Scientist: What surface does this minibinder cover on the deazaflavin-dependent nitroreductase from Mycobacteriaceae?

The target sequence is MAYLKPPWFTRRIFNRVAMRFGMGQTLTVTRRQSGRVQQIPVVVPEVDGVRYLVSTRGESDWVKNVRARPRVTVGTTAYVAVEIPVEQRAPVLAAYRPLAGKVADSYWRRLPDDADHPVFALTPAP

The 64-residue starting binder is SEEELERALKEFLEYLVEKEVDLSGDDMSEEEQERKFQKLAEAFAKIAGMSVEEAIKILKSLLN

Here is the predicted structure of the unmutated complex.
Amino acid sequence: MAYLKPPWFTRRIFNRVAMRFGMGQTLTVTRRQSGRVQQIPVVVPEVDGVRYLVSTRGESDWVKNVRARPRVTVGTTAYVAVEIPVEQRAPVLAAYRPLAGKVADSYWRRLPDDADHPVFALTPAP
Amino acid sequence: SEEELERALKEFLEYLVEKEVDLSGDDMSEEEQERKFQKLAEAFAKIAGMSVEEAIKILKSLLN
């Protein structure tokens, strides 16, 4: 009974599956209106030593929150997220899609334009 | 099989990422928590090609 009460069962399940495959991270951002924390699962592509956030779905709440409050945490590491222009997204999206799997492919069929997939470079927080 | 379970768990991870499933501890009633768990179990069952009852057992074992 206790293991179904706390709201963290979703995070615990996610963390156990993510650990098994060595992939998946918790993104923590600040909600732009309330200041409360938003936590969501992400996969984090790395290109030339730089880690990125990618939105499969386009203009999600977390994207809007990061634009307004670019200090974020991935796992336990703090970053400043810097949105990259459309013309620089292609290599990041190419690294991202295999990590995101088949479900993401349906989004690219509906949203084939790179402009519809926001990308942020993760720079270490000072 | 173990290989099928591993594939199903990996697809379930991808599902959680794609759906941007809320991992935060925002206030939820017991009814809302149970409904959320049931929805997760149904999604995993569909991915794995198993009954919801079997999916629930597997997800609960991950909580231990």

Colleague: It covers a helical stretch near the target's N-terminus, rich in hydrophobic residues and arginines, plus neighbouring strands, loops and helices. All structures and binding outcomes here are computational estimates, and none has been measured.

Scientist: I'm thinking about E18→S, S24→N and Q33→R in the binder. E18, in helix 1, touches target V103 and hydrogen-bonds to Y107. Loop residue S24 only grazes the target around V37, as does helix 2's Q33 around P6. Worth it?

Colleague: Probably, yes. A gain in binding is predicted, and this variant becomes the parent sequence. S18 still touches target V103 and Y107, N24 hydrogen-bonds to the target's V37 backbone, and R33 rests on target W8, though near the positive K5. Any of the three substitutions could be responsible.

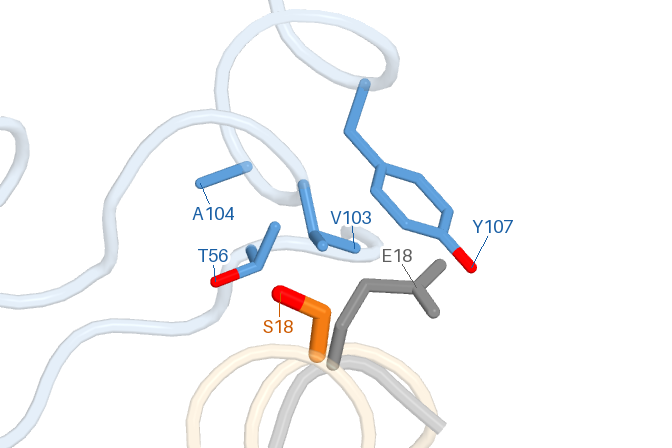
E18→S beside target V103 and Y107, with the old side chain gray, the new one orange and target residues blue. Here and below, any dashes link polar atoms that lie close in one sampled model; the description keeps to bonds found in a majority of the models.

Scientist: In helix 1, L9 lies against target R20 and F21, and E14 against A100, G101 and V103. Is a variant with L9→N and E14→I likely to gain or lose affinity?

Colleague: It is predicted to lose a great deal, so the parent sequence stays. N9 keeps only target F21, I14 loses G101, and binder E6 loses its salt bridge to target R20. Polar asparagine may cover that patch poorly, but its effect can't be separated from the isoleucine's.

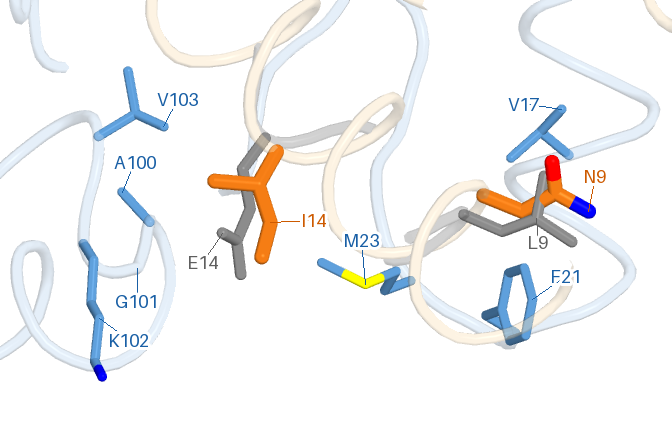
L9→N and E14→I with target F21, A100, G101 and V103.

Scientist: The binder's N24 touches target Q39 and bonds to the V37 backbone. What does N24→G do to the strength of the complex?

Colleague: Nothing notable in the prediction, and N24 stays. Glycine gives up both contacts but makes a backbone hydrogen bond to target W8, which may compensate.

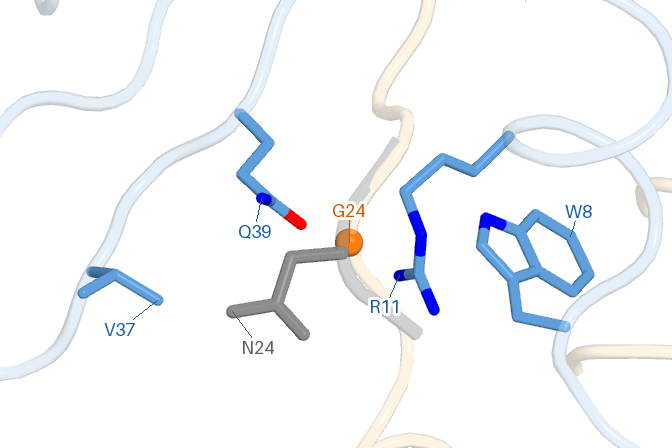
N24→G with target W8, V37 and Q39.

Scientist: Binder S18 sits against target V103 and Y107, and F37, in helix 2, against target I13. Is binding lost with S18→D and F37→L?

Colleague: Yes, predicted binding declines, and neither is kept. D18 forms a salt bridge with target R57 but leaves Y107, while L37 shifts to target F9. Binder E14 also loses target A100 and G101. The cost could come from partly burying a charge, removing an aromatic ring, or both.

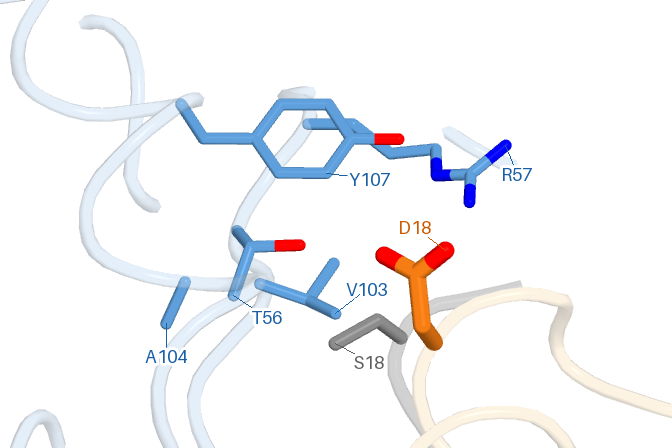
S18→D with target R57, V103 and Y107.

Scientist: Take that same serine beside target V103 and Y107. Assuming an S18→Y variant were built, would it beat the parent sequence?

Colleague: Probably not; it is expected to fall short, so serine stays. Tyrosine touches the same two residues, while binder L9 loses target R20. Perhaps the bulky ring nudges helix 1 out of position.

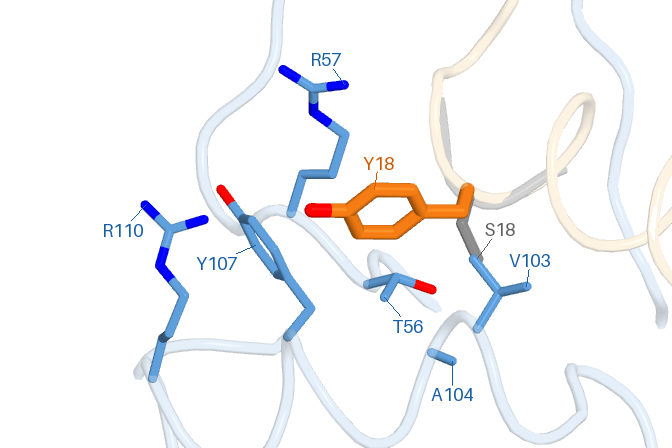
S18→Y with target R57, V103, Y107 and R110.

Scientist: Suppose someone swapped in S18→A at that spot, along with R33→Q, removing the binder arginine that lies on target W8 near K5. Would that be an upgrade?

Colleague: No, the prediction is more of a wash, and the parent sequence stands. Alanine keeps the serine's contacts, and Q33 touches target P6. The serine hydroxyl looks dispensable, unless the two substitutions offset each other.

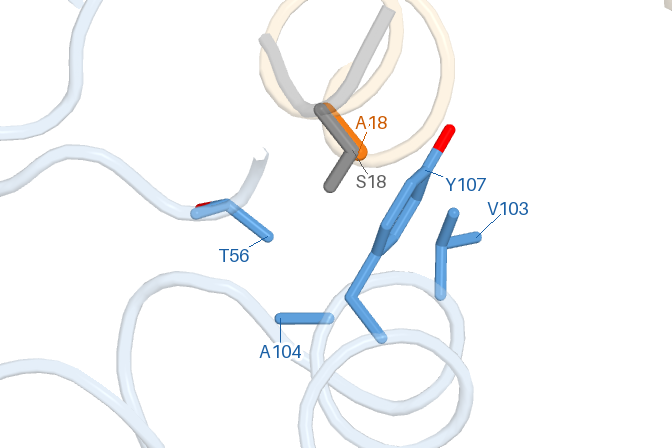
S18→A with target V103, A104 and Y107.

Scientist: L23, in the binder's loop, nestles among target T10, R11, F14, T26, Q39, I40 and P41, with backbone hydrogen bonds to R11 and Q39. Is L23→T worth it?

Colleague: Probably not; binding is predicted to fall sharply, so leucine stays. The variant can't be placed reliably on the target, leaving its contacts unknown. Threonine is shorter and more polar, and presumably fills that pocket poorly.

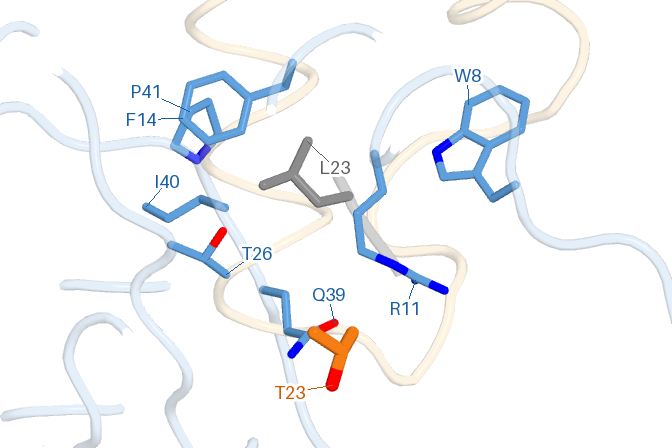
L23→T laid onto the parent sequence's pose, with target R11, F14, Q39 and P41.

Scientist: L13, in helix 1, contacts target F14, V17, A18 and M23. Loop residue D22 has a salt bridge to target R31 and a backbone bond to W8. Would L13→S with D22→Y gain or lose affinity?

Colleague: A large loss is predicted, and both are dropped. No trustworthy bound arrangement emerges. Losing either the hydrophobic contact or the charge pair could hurt, and this variant doesn't distinguish them.

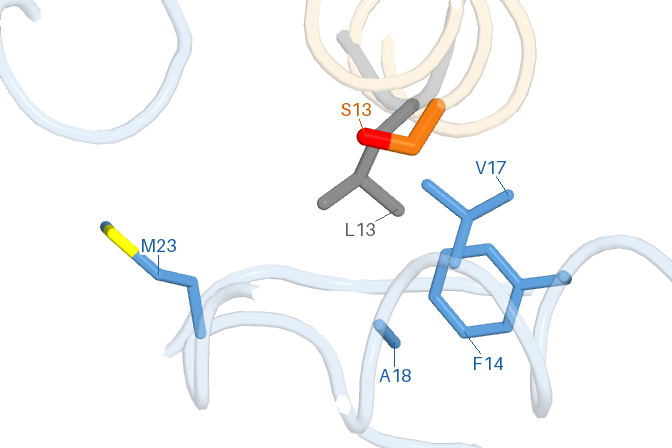
L13→S with target F14, V17, A18 and M23.

Scientist: What do L23→V and D27→N do to the complex? In the binder's loop, L23 fills the pocket by target F14 and I40, and D27 pairs with target R36.

Colleague: They greatly weaken it in the prediction, so neither carries forward. Again the binding position is uncertain. Valine is hydrophobic but may lack leucine's reach, although neutralizing D27 could also contribute.

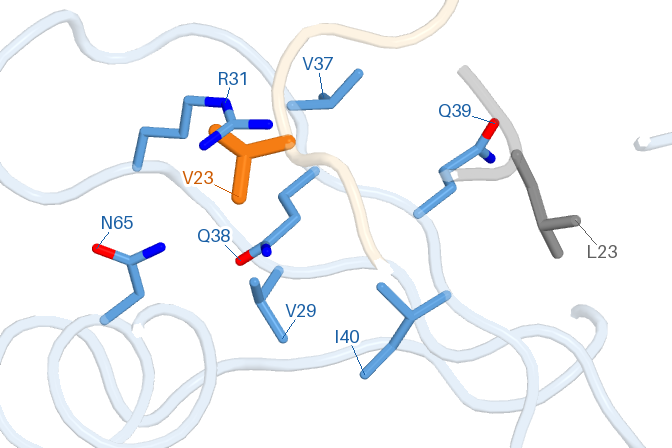
L23→V laid onto the parent sequence's pose, with target R31, V37, Q39 and I40.

Scientist: Is binding lost with L23→K, which puts a longer side chain in place of that same pocket leucine?

Colleague: Yes, computed binding declines steeply, and L23 remains. There is no dependable structure to inspect, but burying lysine's charge is probably costly. Together, the three replacements suggest that the pocket needs both leucine's shape and its nonpolar character.

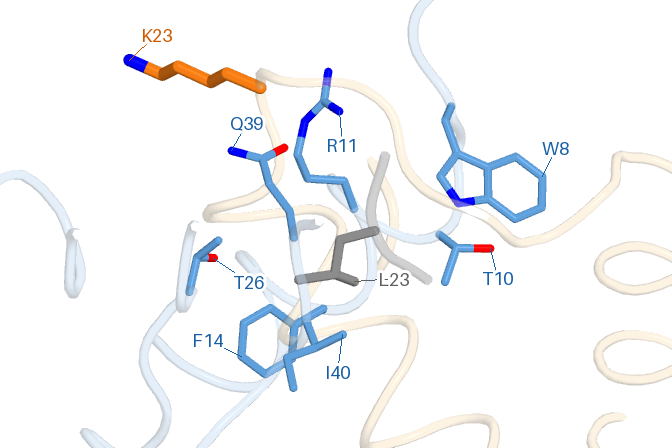
L23→K laid onto the parent sequence's pose, with target R11, F14, T26 and I40.

Scientist: L16, in helix 1, leans on target F14. If L16→M were built, would it beat the parent sequence?

Colleague: Most likely, yes. Predicted binding improves, and M16 joins the parent sequence. It still touches target F14, and its flexibility may let it fit the ring better, though that contact alone doesn't explain the gain. Elsewhere, binder E2 pairs with target R20, and binder G25 and R33 bond to the target backbone at P7 and K5, while binder D22 and L23 lose backbone bonds to target W8 and R11.

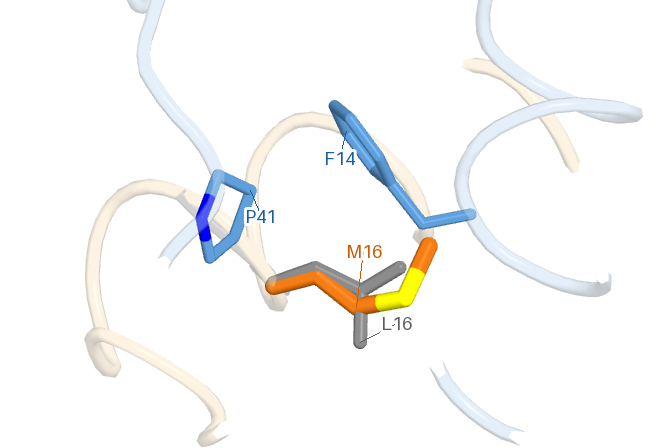
L16→M with target F14 and P41.

Scientist: E6, also in helix 1, forms a salt bridge with target R20. Would swapping in E6→D be an upgrade?

Colleague: No, it is predicted to come out about even, so E6 stays. Aspartate keeps the salt bridge and touches target F21. Either acid seems able to reach the arginine.

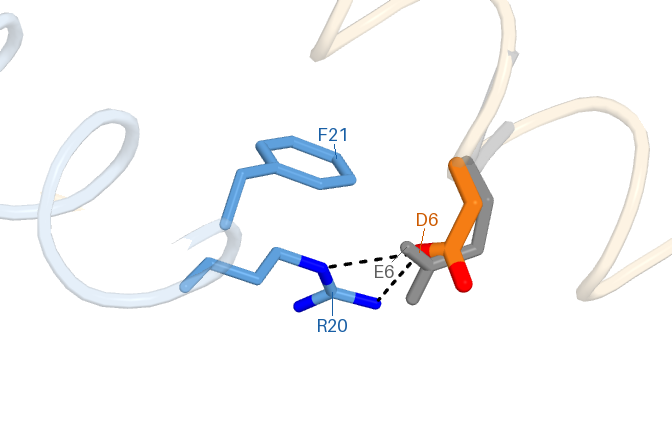
E6→D with target R20 and F21.

Scientist: I'm considering L13→A alone. That binder leucine now touches target F14, A18 and M23. Worth it?

Colleague: Probably not; binding is predicted to drop a long way, and L13 is retained. Alanine contacts target F14, V17 and M23, but binder E2 and L9 lose their hold on target R20. A methyl group probably leaves this hydrophobic patch underfilled, which would also fit the earlier variant containing L13→S.

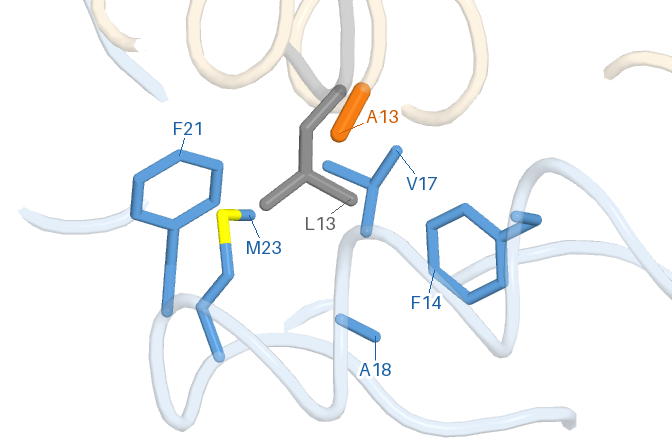
L13→A with target F14, V17, A18 and M23.

Scientist: Binder S18 still touches target V103 and Y107, and K60, in helix 3, touches target Y3. Is S18→A with K60→E likely to gain or lose affinity?

Colleague: A gain is predicted, and both enter the parent sequence. Alanine keeps the same neighbours, while E60 touches target A2 and forms a salt bridge with K5. Binder E34 pairs with that lysine too. The charge reversal is a plausible cause, since the earlier variant containing S18→A comes out even, but neither substitution appears alone.

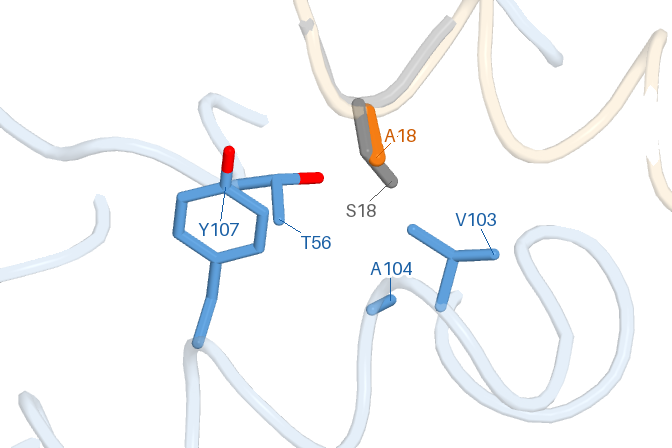
S18→A with target T56, V103 and Y107.

Scientist: G25, in the binder's loop, bonds backbone to backbone with target P7. What does G25→L do to the strength of the complex?

Colleague: Nothing notable is predicted, so glycine stays. Leucine keeps the bond and rests against target P7 and F9, but binder R33, K36 and F37 lose contact with target F9, T10 and I13, respectively. The gains and losses may cancel.

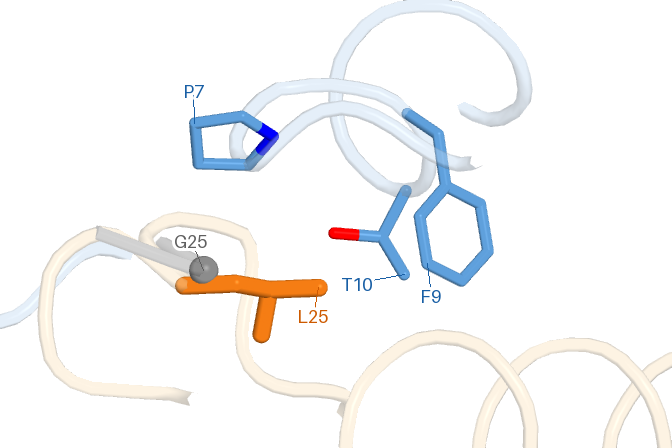
G25→L with target P7, F9 and T10.

Scientist: L62, in helix 3, lies against target I13 and R16, and its backbone bonds to R16. Is binding lost with L62→R?

Colleague: Yes, modelled binding declines, and leucine is kept. Arginine loses those contacts and sits near target R20, so it probably trades hydrophobic contact for charge repulsion.

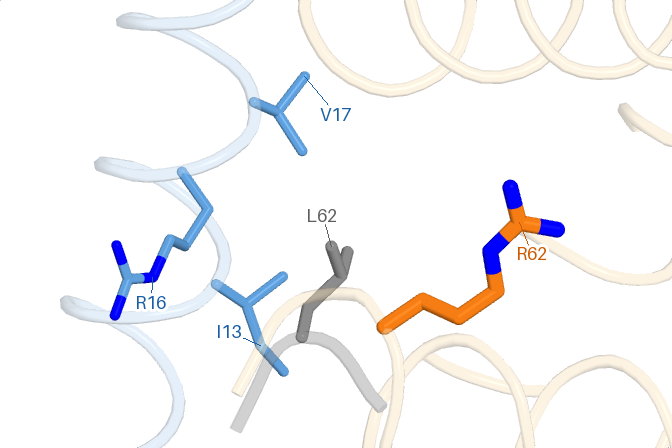
L62→R with target I13, R16 and V17.

Scientist: Which design comes out best overall?

Colleague: The one carrying L16→M, E18→A, S24→N, Q33→R and K60→E. It is predicted to bind far better than the starting design, and its interface is modelled with confidence.

Its sequence is SEEELERALKEFLEYMVAKEVDLNGDDMSEEERERKFQKLAEAFAKIAGMSVEEAIKILESLLN

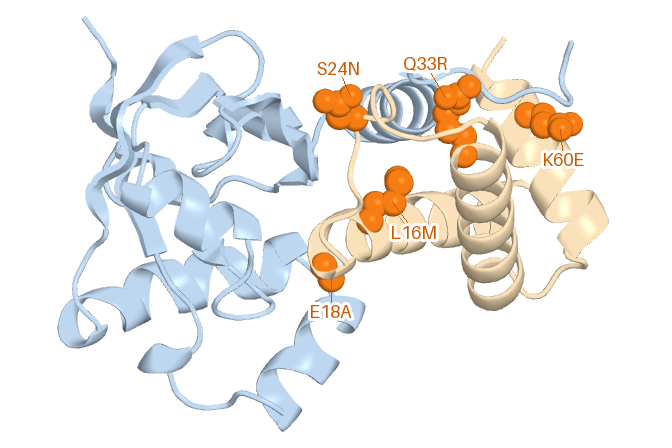
The whole final complex, with the target pale blue, the binder pale orange and side chains that differ from the start as orange spheres.

Scientist: So what does this target want from a binder?

Colleague: Above all, the predictions favor two leucines: binder L13 against target F14, A18 and M23, and binder L23 in the pocket between the target's N-terminal helix and the strand around I40. They also prefer methionine to leucine at binder position 16, beside target F14. At binder position 18, a small residue, alanine or serine, appears to suit target V103 and Y107.

Around that core, the favored design places acids opposite the target's positive charges: E6 by R20, D22 by R31, D27 by R36, and E34 and E60 by K5, though their separate contributions are unknown. The binder seems to tolerate aspartate at 6, glycine at 24 and leucine at 25.

The predictions argue against shrinking binder L13, putting a short or charged residue at 23, tyrosine at 18, or arginine at 62. Binder L9, E14 and F37 are also safer left alone, although that evidence comes only from paired substitutions.